The surface this nanobody covered lay near the start of UPF0102 protein SA87_09170, from the Terrabacteria group: a helix, the turn after it and an adjoining strand, mixing hydrophobic and charged side chains. Everything said here about binding comes from computed structures, with nothing measured at the bench.

The target: MGEALALEHLVARGFRPIDRNVRTRYGEIDLIGEMDGCLVFVEVRTRRGTAFGTGRESVTGRKQARLRRLAAAYLARSGRGEVPVRFDVVEVTFAGGAAAIVHLAGAF

The starting nanobody, our first working design: QVQLQESGGGLVQAGGSLRLSCVASGRIFDTDLMVWFRQAPGKERKFVAAIIRSRTNYAESVKGRFTISRDNAKNTVHLQMNSLKPEDTAVYYCHSWKLSTKDQYWGKGTQVTVSS

The two are predicted to dock like this:
């Protein structure tokens, strides 16, 4: 549910899908695509009325470092050379039967 | 498991039109992301167009000439290609991100050749 809403939001704003659910020894990234002249690594977060975990707050320095290593490995494997990279968070919040989307471009 | 089959490619004169179809062996839902890519000889595979629900996105080089659409009743996605140019010559691939299984699927491709 949340990932489809995130994709719908991203596609409407020029997201060009490349890959999804990429697993490495460093972890998993939800979505990878091109947007705004950058290779964008997107983490999708879903929240309901009662918050689970910490949305933006859970992207700590340790998690950021892990995601950057994942991006570097992906770039090396894909042969894309030197391209600008960006890390985005898309938060999908469900409350009262409605969904709200917050897209944090360049969140870290 | 879903299989994707492209059809509708062929040889056409510059300025002409083609309509590509991609038929899925399984059900396609509005929440599935459907994408067309193309690959010219000796070049990397490049994005052409995407659709999810009613939202679409196009590569700049095809905007205004190509239209992506879907027919969920027939499990089919189309790419209407108008005002074709020699640089549109490529193998066109259908690609799907299935939400429910989190899987990705690729078709085998259909050749489009545009002559001057």
């Amino acid at each position: 549910m949340g990932e489809a809403l995130a994709l719908e939001h991203l596609v409407a704003r020029g997201f060009r899908p490349i890959d999804r659910n990429v697993r490495t020894r460093y972890g998993e990234i939800d979505l990878i695509g091109e947007m705004d002249g950058c290779l964008v690594f997107v983490e999708v977060r879903t929240r309901r009325g009662t918050a689970f975990g910490t949305g933006r707050e859970s992207v700590t320095g340790r998690k950021q470092a892990r995601l950057r290593r994942l991006a570097a490995a992906y770039l090396a494997r894909s042969g894309r050379g030197e391209v600008p990279v960006r890390f985005d968070v898309v938060e999908v919040t469900f409350a009262g039967g409605a969904a709200a989307i917050v897209h944090l471009a360049g969140a870290f | 498991q879903v299989q994707l089959q492209e059809s509708g490619g062929g040889l056409v004169q510059a300025g002409g039109s083609l309509r590509l179809s991609c038929v899925a062996s399984g059900r396609i839902f509005d929440t599935d992301l459907m994408v067309w890519f193309r690959q010219a000889p000796g070049k990397e595979r490049k994005f052409v167009a995407a659709i999810i629900r009613s939202r679409t996105n196009y590569a700049e080089s095809v905007k205004g000439r190509f239209t992506i659409s879907r027919d969920n009743a027939k499990n089919t996605v189309h790419l209407q290609m108008n005002s074709l140019k020699p640089e549109d010559t490529a193998v066109y691939y259908c690609h799907s991100w299935k939400l429910s299984t989190k899987d990705q699927y690729w078709g085998k491709g259909t050749q489009v050749t545009v002559s001057s």

Numbering runs sequentially along each chain, without an antibody scheme, and every mutation was in the nanobody.

## Position 99

We began in CDR3, with leucine 99 to phenylalanine. Computed binding went down. The leucine had rested against the target's Glu3 and Ala4; the ring kept Ala4 but traded Glu3 for Met1. Perhaps it was too bulky for this end of the helix.

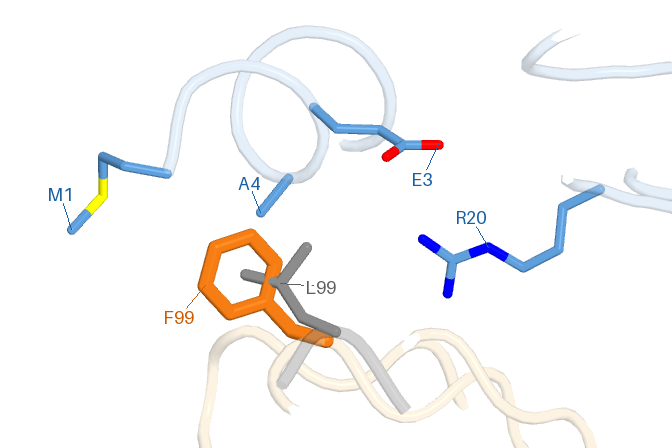
Leucine 99 to phenylalanine near Met1, Glu3, Ala4 and Arg20, with the old side chain gray, the new orange and target residues blue. Dashes in these pictures mark polar contacts in a single prediction; the description keeps to bonds found in a majority of the models.

## Positions 33, 57 and 103

Next came leucine 33 to histidine, asparagine 57 to glutamine and aspartate 103 to leucine. Predicted affinity fell sharply, and no reliable complex emerged. Leu33, in CDR1, had touched the target's Pro17, while Asn57, in CDR2, hydrogen-bonded to the backbone of its Gly14 and Phe15. Asp103 only grazed target Arg20. The causes could not be separated.

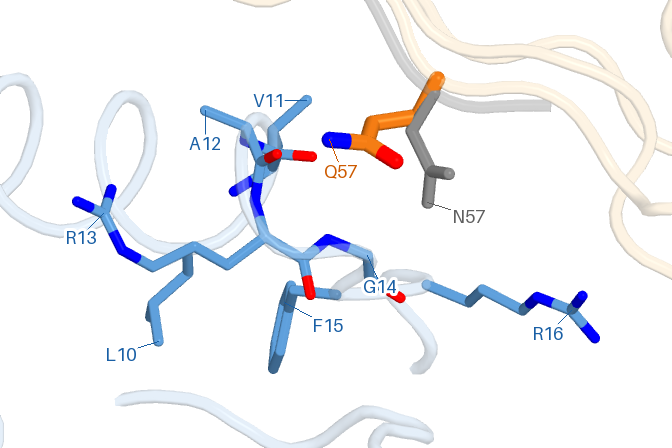
Asparagine 57 to glutamine, overlaid on the earlier pose, near target Val11, Gly14 and Phe15.

## Positions 99 and 102

With leucine 99 to glutamate and lysine 102 to aspartate, computed binding dropped steeply, leaving the placement uncertain. These CDR3 residues had met the target's Glu3, Ala4 and Asn21. New negative charge near Glu3 may have been repelled.

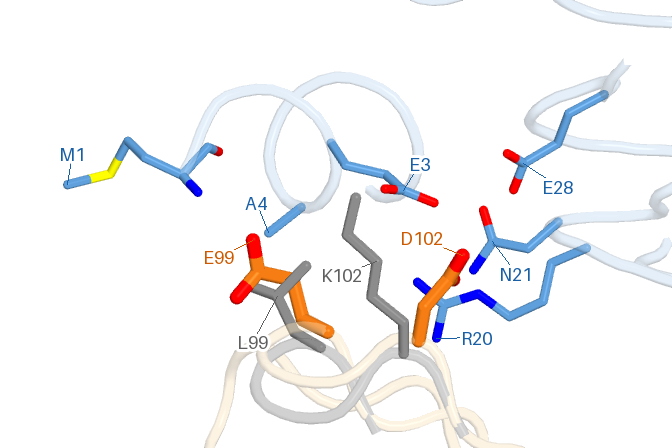
Leucine 99 to glutamate and lysine 102 to aspartate, overlaid on the earlier pose, near target Glu3, Ala4 and Asn21.

## Positions 33 and 57

This variant paired leucine 33 to phenylalanine with asparagine 57 to serine. Predicted affinity was far lower, with no dependable pose. The ring might have crowded target Pro17, or serine might have been too short to reach the target's backbone.

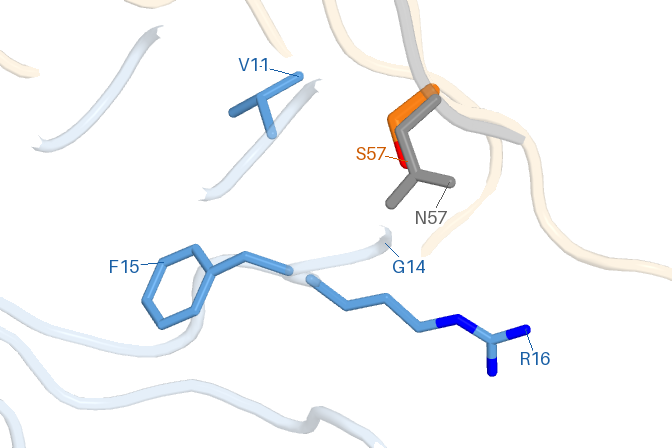
Asparagine 57 to serine, overlaid on the earlier pose, near target Val11, Gly14 and Phe15.

## Position 59

Alanine 59 to valine, in CDR2, left computed binding about level. The larger side chain turned a glancing contact with target Arg16 into proper packing, without evident benefit, and was not kept.

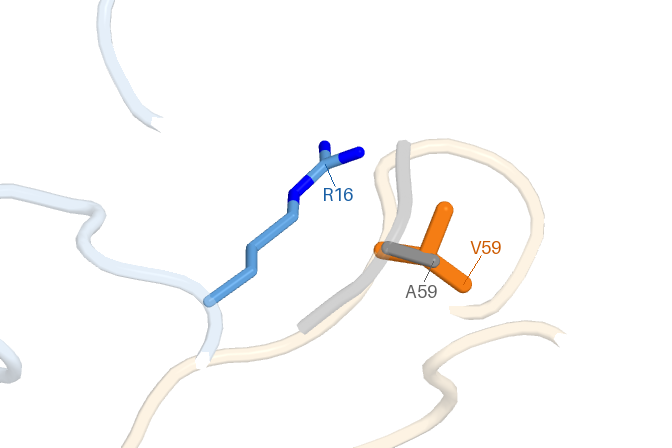
Alanine 59 to valine beside target Arg16.

## Positions 52 and 102

Then came isoleucine 52 to methionine with lysine 102 to threonine. Predicted affinity plunged, and the docking became doubtful. Ile52, in CDR2, had nestled against Leu7, Glu8 and Val11 of the target helix. Flexible methionine may have fitted less snugly, though losing the lysine beside target Asn21 could also have mattered.

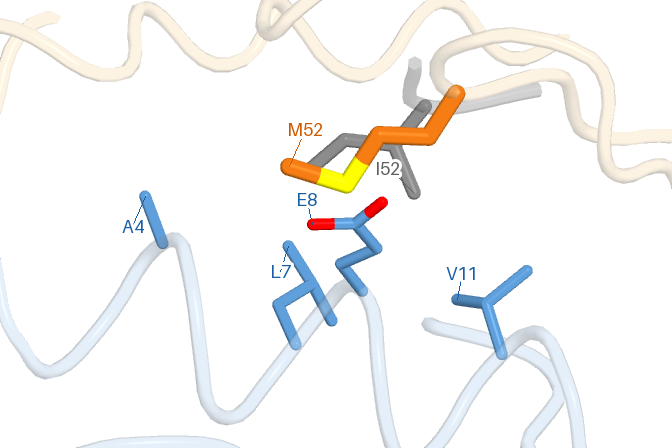
Isoleucine 52 to methionine near target Ala4, Leu7, Glu8 and Val11.

## Positions 52 and 97

Isoleucine 52 to threonine, together with tryptophan 97 to tyrosine, sent computed binding far down, with no credible arrangement. Trp97, in CDR3, had spanned the target's Leu7, Pro17, Asp19, Arg20 and Leu31. Both replacements offered less hydrophobic surface, a plausible shared cause.

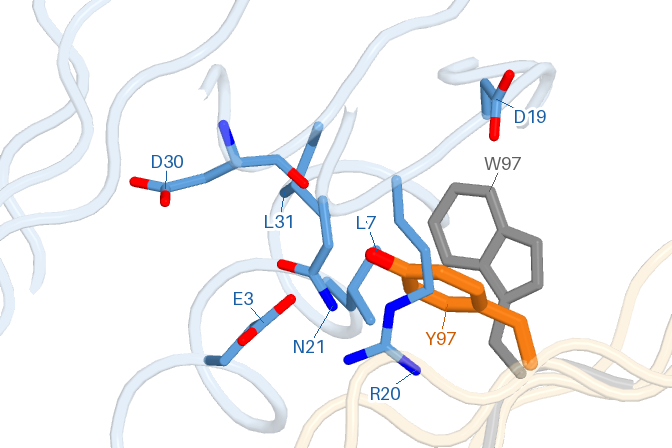
Tryptophan 97 to tyrosine, overlaid on the earlier pose, near target Leu7, Asp19, Arg20 and Leu31.

## Positions 53 and 56

For arginine 53 to tyrosine plus threonine 56 to serine, both in CDR2, predicted affinity fell heavily and the pose was unresolved. Arg53 had formed a salt bridge with target Glu8, which tyrosine cannot do. Thr56 merely brushed target Val11, making the arginine the likelier loss.

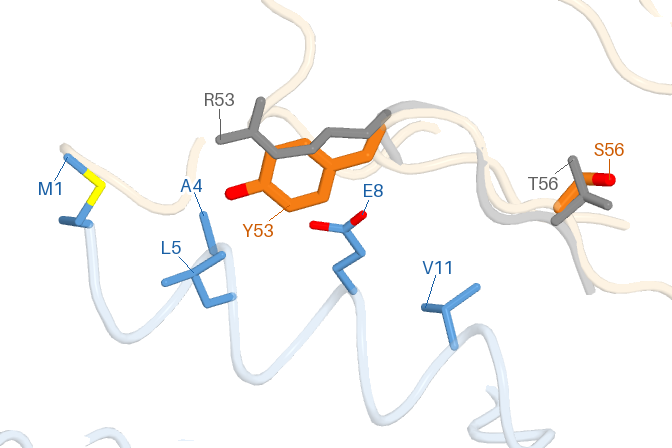
Arginine 53 to tyrosine and threonine 56 to serine, overlaid on the earlier pose, near target Glu8 and Val11.

## Positions 33, 55 and 102

Here we had leucine 33 to isoleucine, arginine 55 to glycine and lysine 102 to arginine. Computed binding went down a long way, without a trustworthy complex. Arg55, in CDR2, had touched target Ala12 and paired with Glu8. Glycine may have loosened the loop, but the other mutations, beside target Pro17 and Asn21, remained suspects.

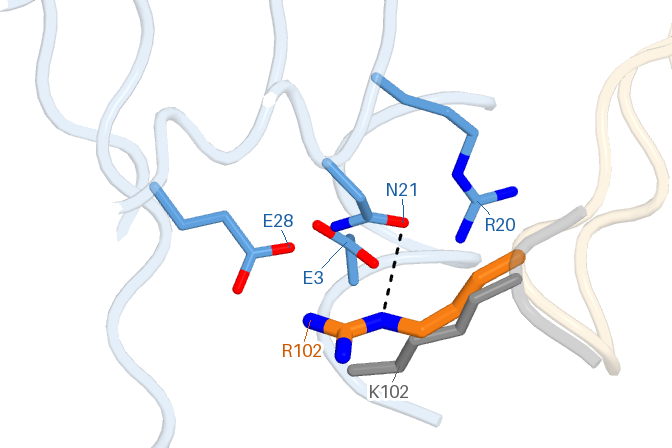
Lysine 102 to arginine near target Glu3, Arg20, Asn21 and Glu28.

## Positions 52, 55 and 57

Within CDR2, isoleucine 52 became asparagine, arginine 55 lysine and asparagine 57 glutamate. Predicted affinity dropped severely, and no pose was convincing. Lysine preserved the charge, but the variant put a polar group against target Leu7 and Val11 and an acid beside the turn's backbone, both potentially costly.

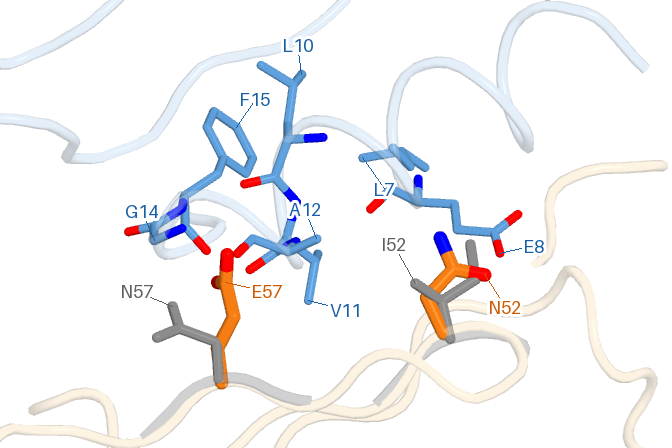
Asparagine 57 to glutamate and isoleucine 52 to asparagine, overlaid on the earlier pose, near target Leu7, Val11, Gly14 and Phe15.

## Position 57

Now consider asparagine 57 to aspartate alone. Computed binding fell drastically, and the nanobody could not be placed reliably. Aspartate has nearly the same shape, but its charged side chain cannot donate hydrogen bonds. The target's backbone at Gly14 and Phe15 probably needed a donor at just this reach, which would fit the glutamine, serine and glutamate variants too.

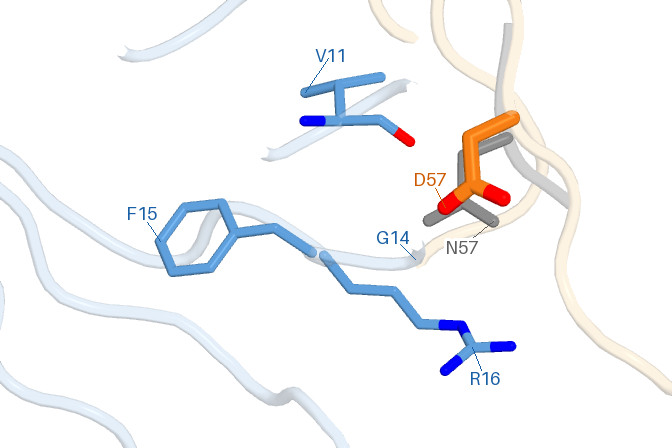
Asparagine 57 to aspartate near target Val11, Gly14, Phe15 and Arg16.

## Positions 56 and 103

After threonine 56 to methionine and aspartate 103 to serine, predicted affinity fell. Before and after, these positions only skimmed the target's Val11 and Arg20, respectively, so the contacts offered no explanation.

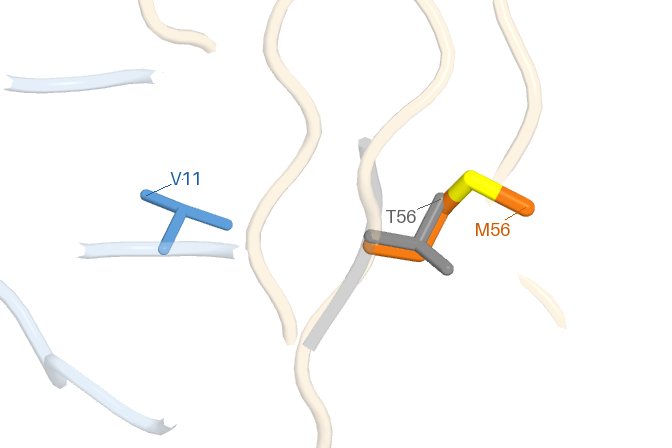
Threonine 56 to methionine beside target Val11.

## Positions 54 and 59

Serine 54 to histidine, in CDR2, came with alanine 59 to valine. Computed binding went up, and this became the working design. Histidine lightly touched target Glu8, where serine had made no lasting contact; valine only grazed target Arg16. Elsewhere, Trp97 gained the target's Phe15, and Asp103 a backbone hydrogen bond with its Arg20. Valine alone had been neutral, suggesting that histidine, or the combination, helped.

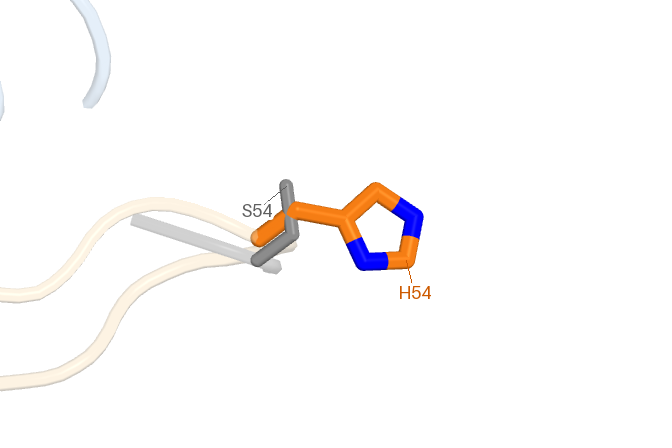
Serine 54 to histidine, with no target residue close enough to draw.

## Position 103

Aspartate 103 to glycine, in CDR3, raised predicted affinity and was carried forward. Yet the backbone hydrogen bond with target Arg20 faded to a light touch in this model. The contacts did not explain the gain; glycine may have relieved strain in the loop.

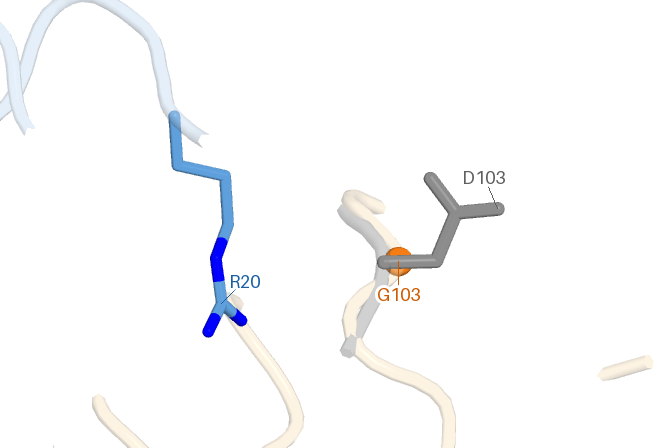
Aspartate 103 to glycine beside target Arg20.

## Positions 55, 58 and 99

We then had arginine 55 to alanine, tyrosine 58 to arginine and leucine 99 to serine. Up went computed binding, giving a new working design. Arg55 had by then lost its salt bridge; alanine kept the target's Glu8 and Ala12 and added Val11, perhaps sitting closer to the helix. Position 58, in CDR2, stayed out of steady contact, and serine gave up Leu99's faint touches. Asn57 gained a hydrogen bond to target Val11's backbone, and Val59 settled against target Arg16. No single mutation could be credited.

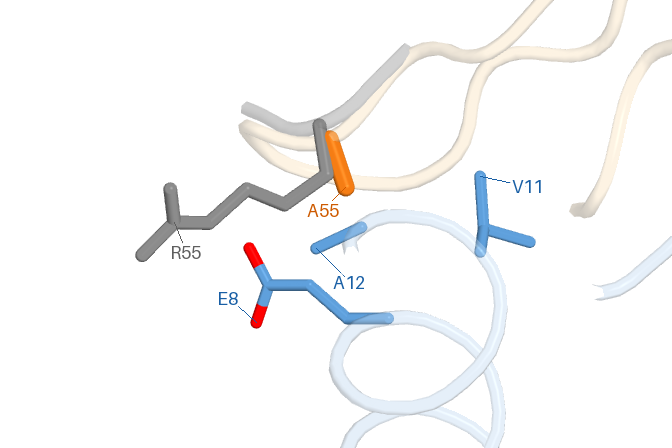
Arginine 55 to alanine near target Glu8, Val11 and Ala12.

## Positions 52 and 53

With isoleucine 52 to leucine and arginine 53 to lysine, predicted affinity fell. Leucine lost the target's Ala4 and Val11, while lysine lost its Leu5 and the salt bridge with Glu8. Backbone hydrogen bonds from His54 to target Glu8 and Lys102 to target Asn21 also vanished. Shape apparently mattered, beyond hydrophobicity and charge.

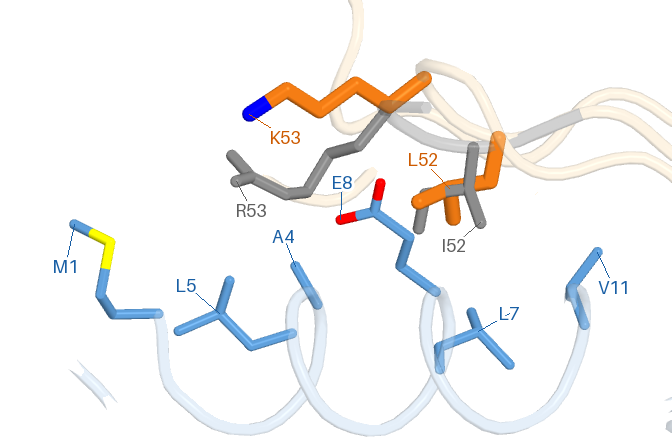
Isoleucine 52 to leucine and arginine 53 to lysine near target Ala4, Leu5, Glu8 and Val11.

## What the target asked for

The best design carried His54, Ala55, Arg58, Val59, Ser99 and Gly103. Its computed binding stood far above the start's, with a confidently modelled interface.

Its sequence: QVQLQESGGGLVQAGGSLRLSCVASGRIFDTDLMVWFRQAPGKERKFVAAIIRHATNRVESVKGRFTISRDNAKNTVHLQMNSLKPEDTAVYYCHSWKSSTKGQYWGKGTQVTVSS

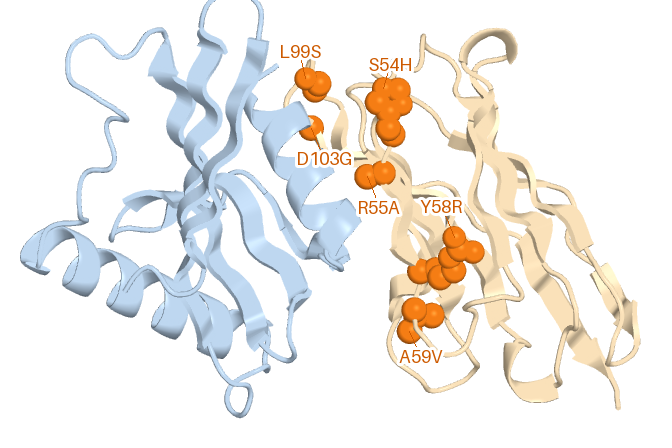
The final complex, with the target pale blue, the nanobody pale orange and changed side chains as orange spheres.

The predictions favored Ile52's branched hydrophobic side chain against the target's Leu7 and Val11, Arg53 pairing with its Glu8, and Trp97's broad ring between its helix and strand, although these were only mutated alongside other changes. The clearest requirement was Asn57's neutral amide facing the target's backbone. Around this core, Leu33, Val35 and Phe47 covered target Pro17, Lys102 paired with target Glu3, and CDR3 hydrogen-bonded along target Asp19 to Asn21.

Small residues suited positions 55, 99 and 103 in the best model. The predictions argued against an acid at 57, an aromatic ring at 99 and, more tentatively, acids near target Glu3 or even conservative swaps at 52 and 53.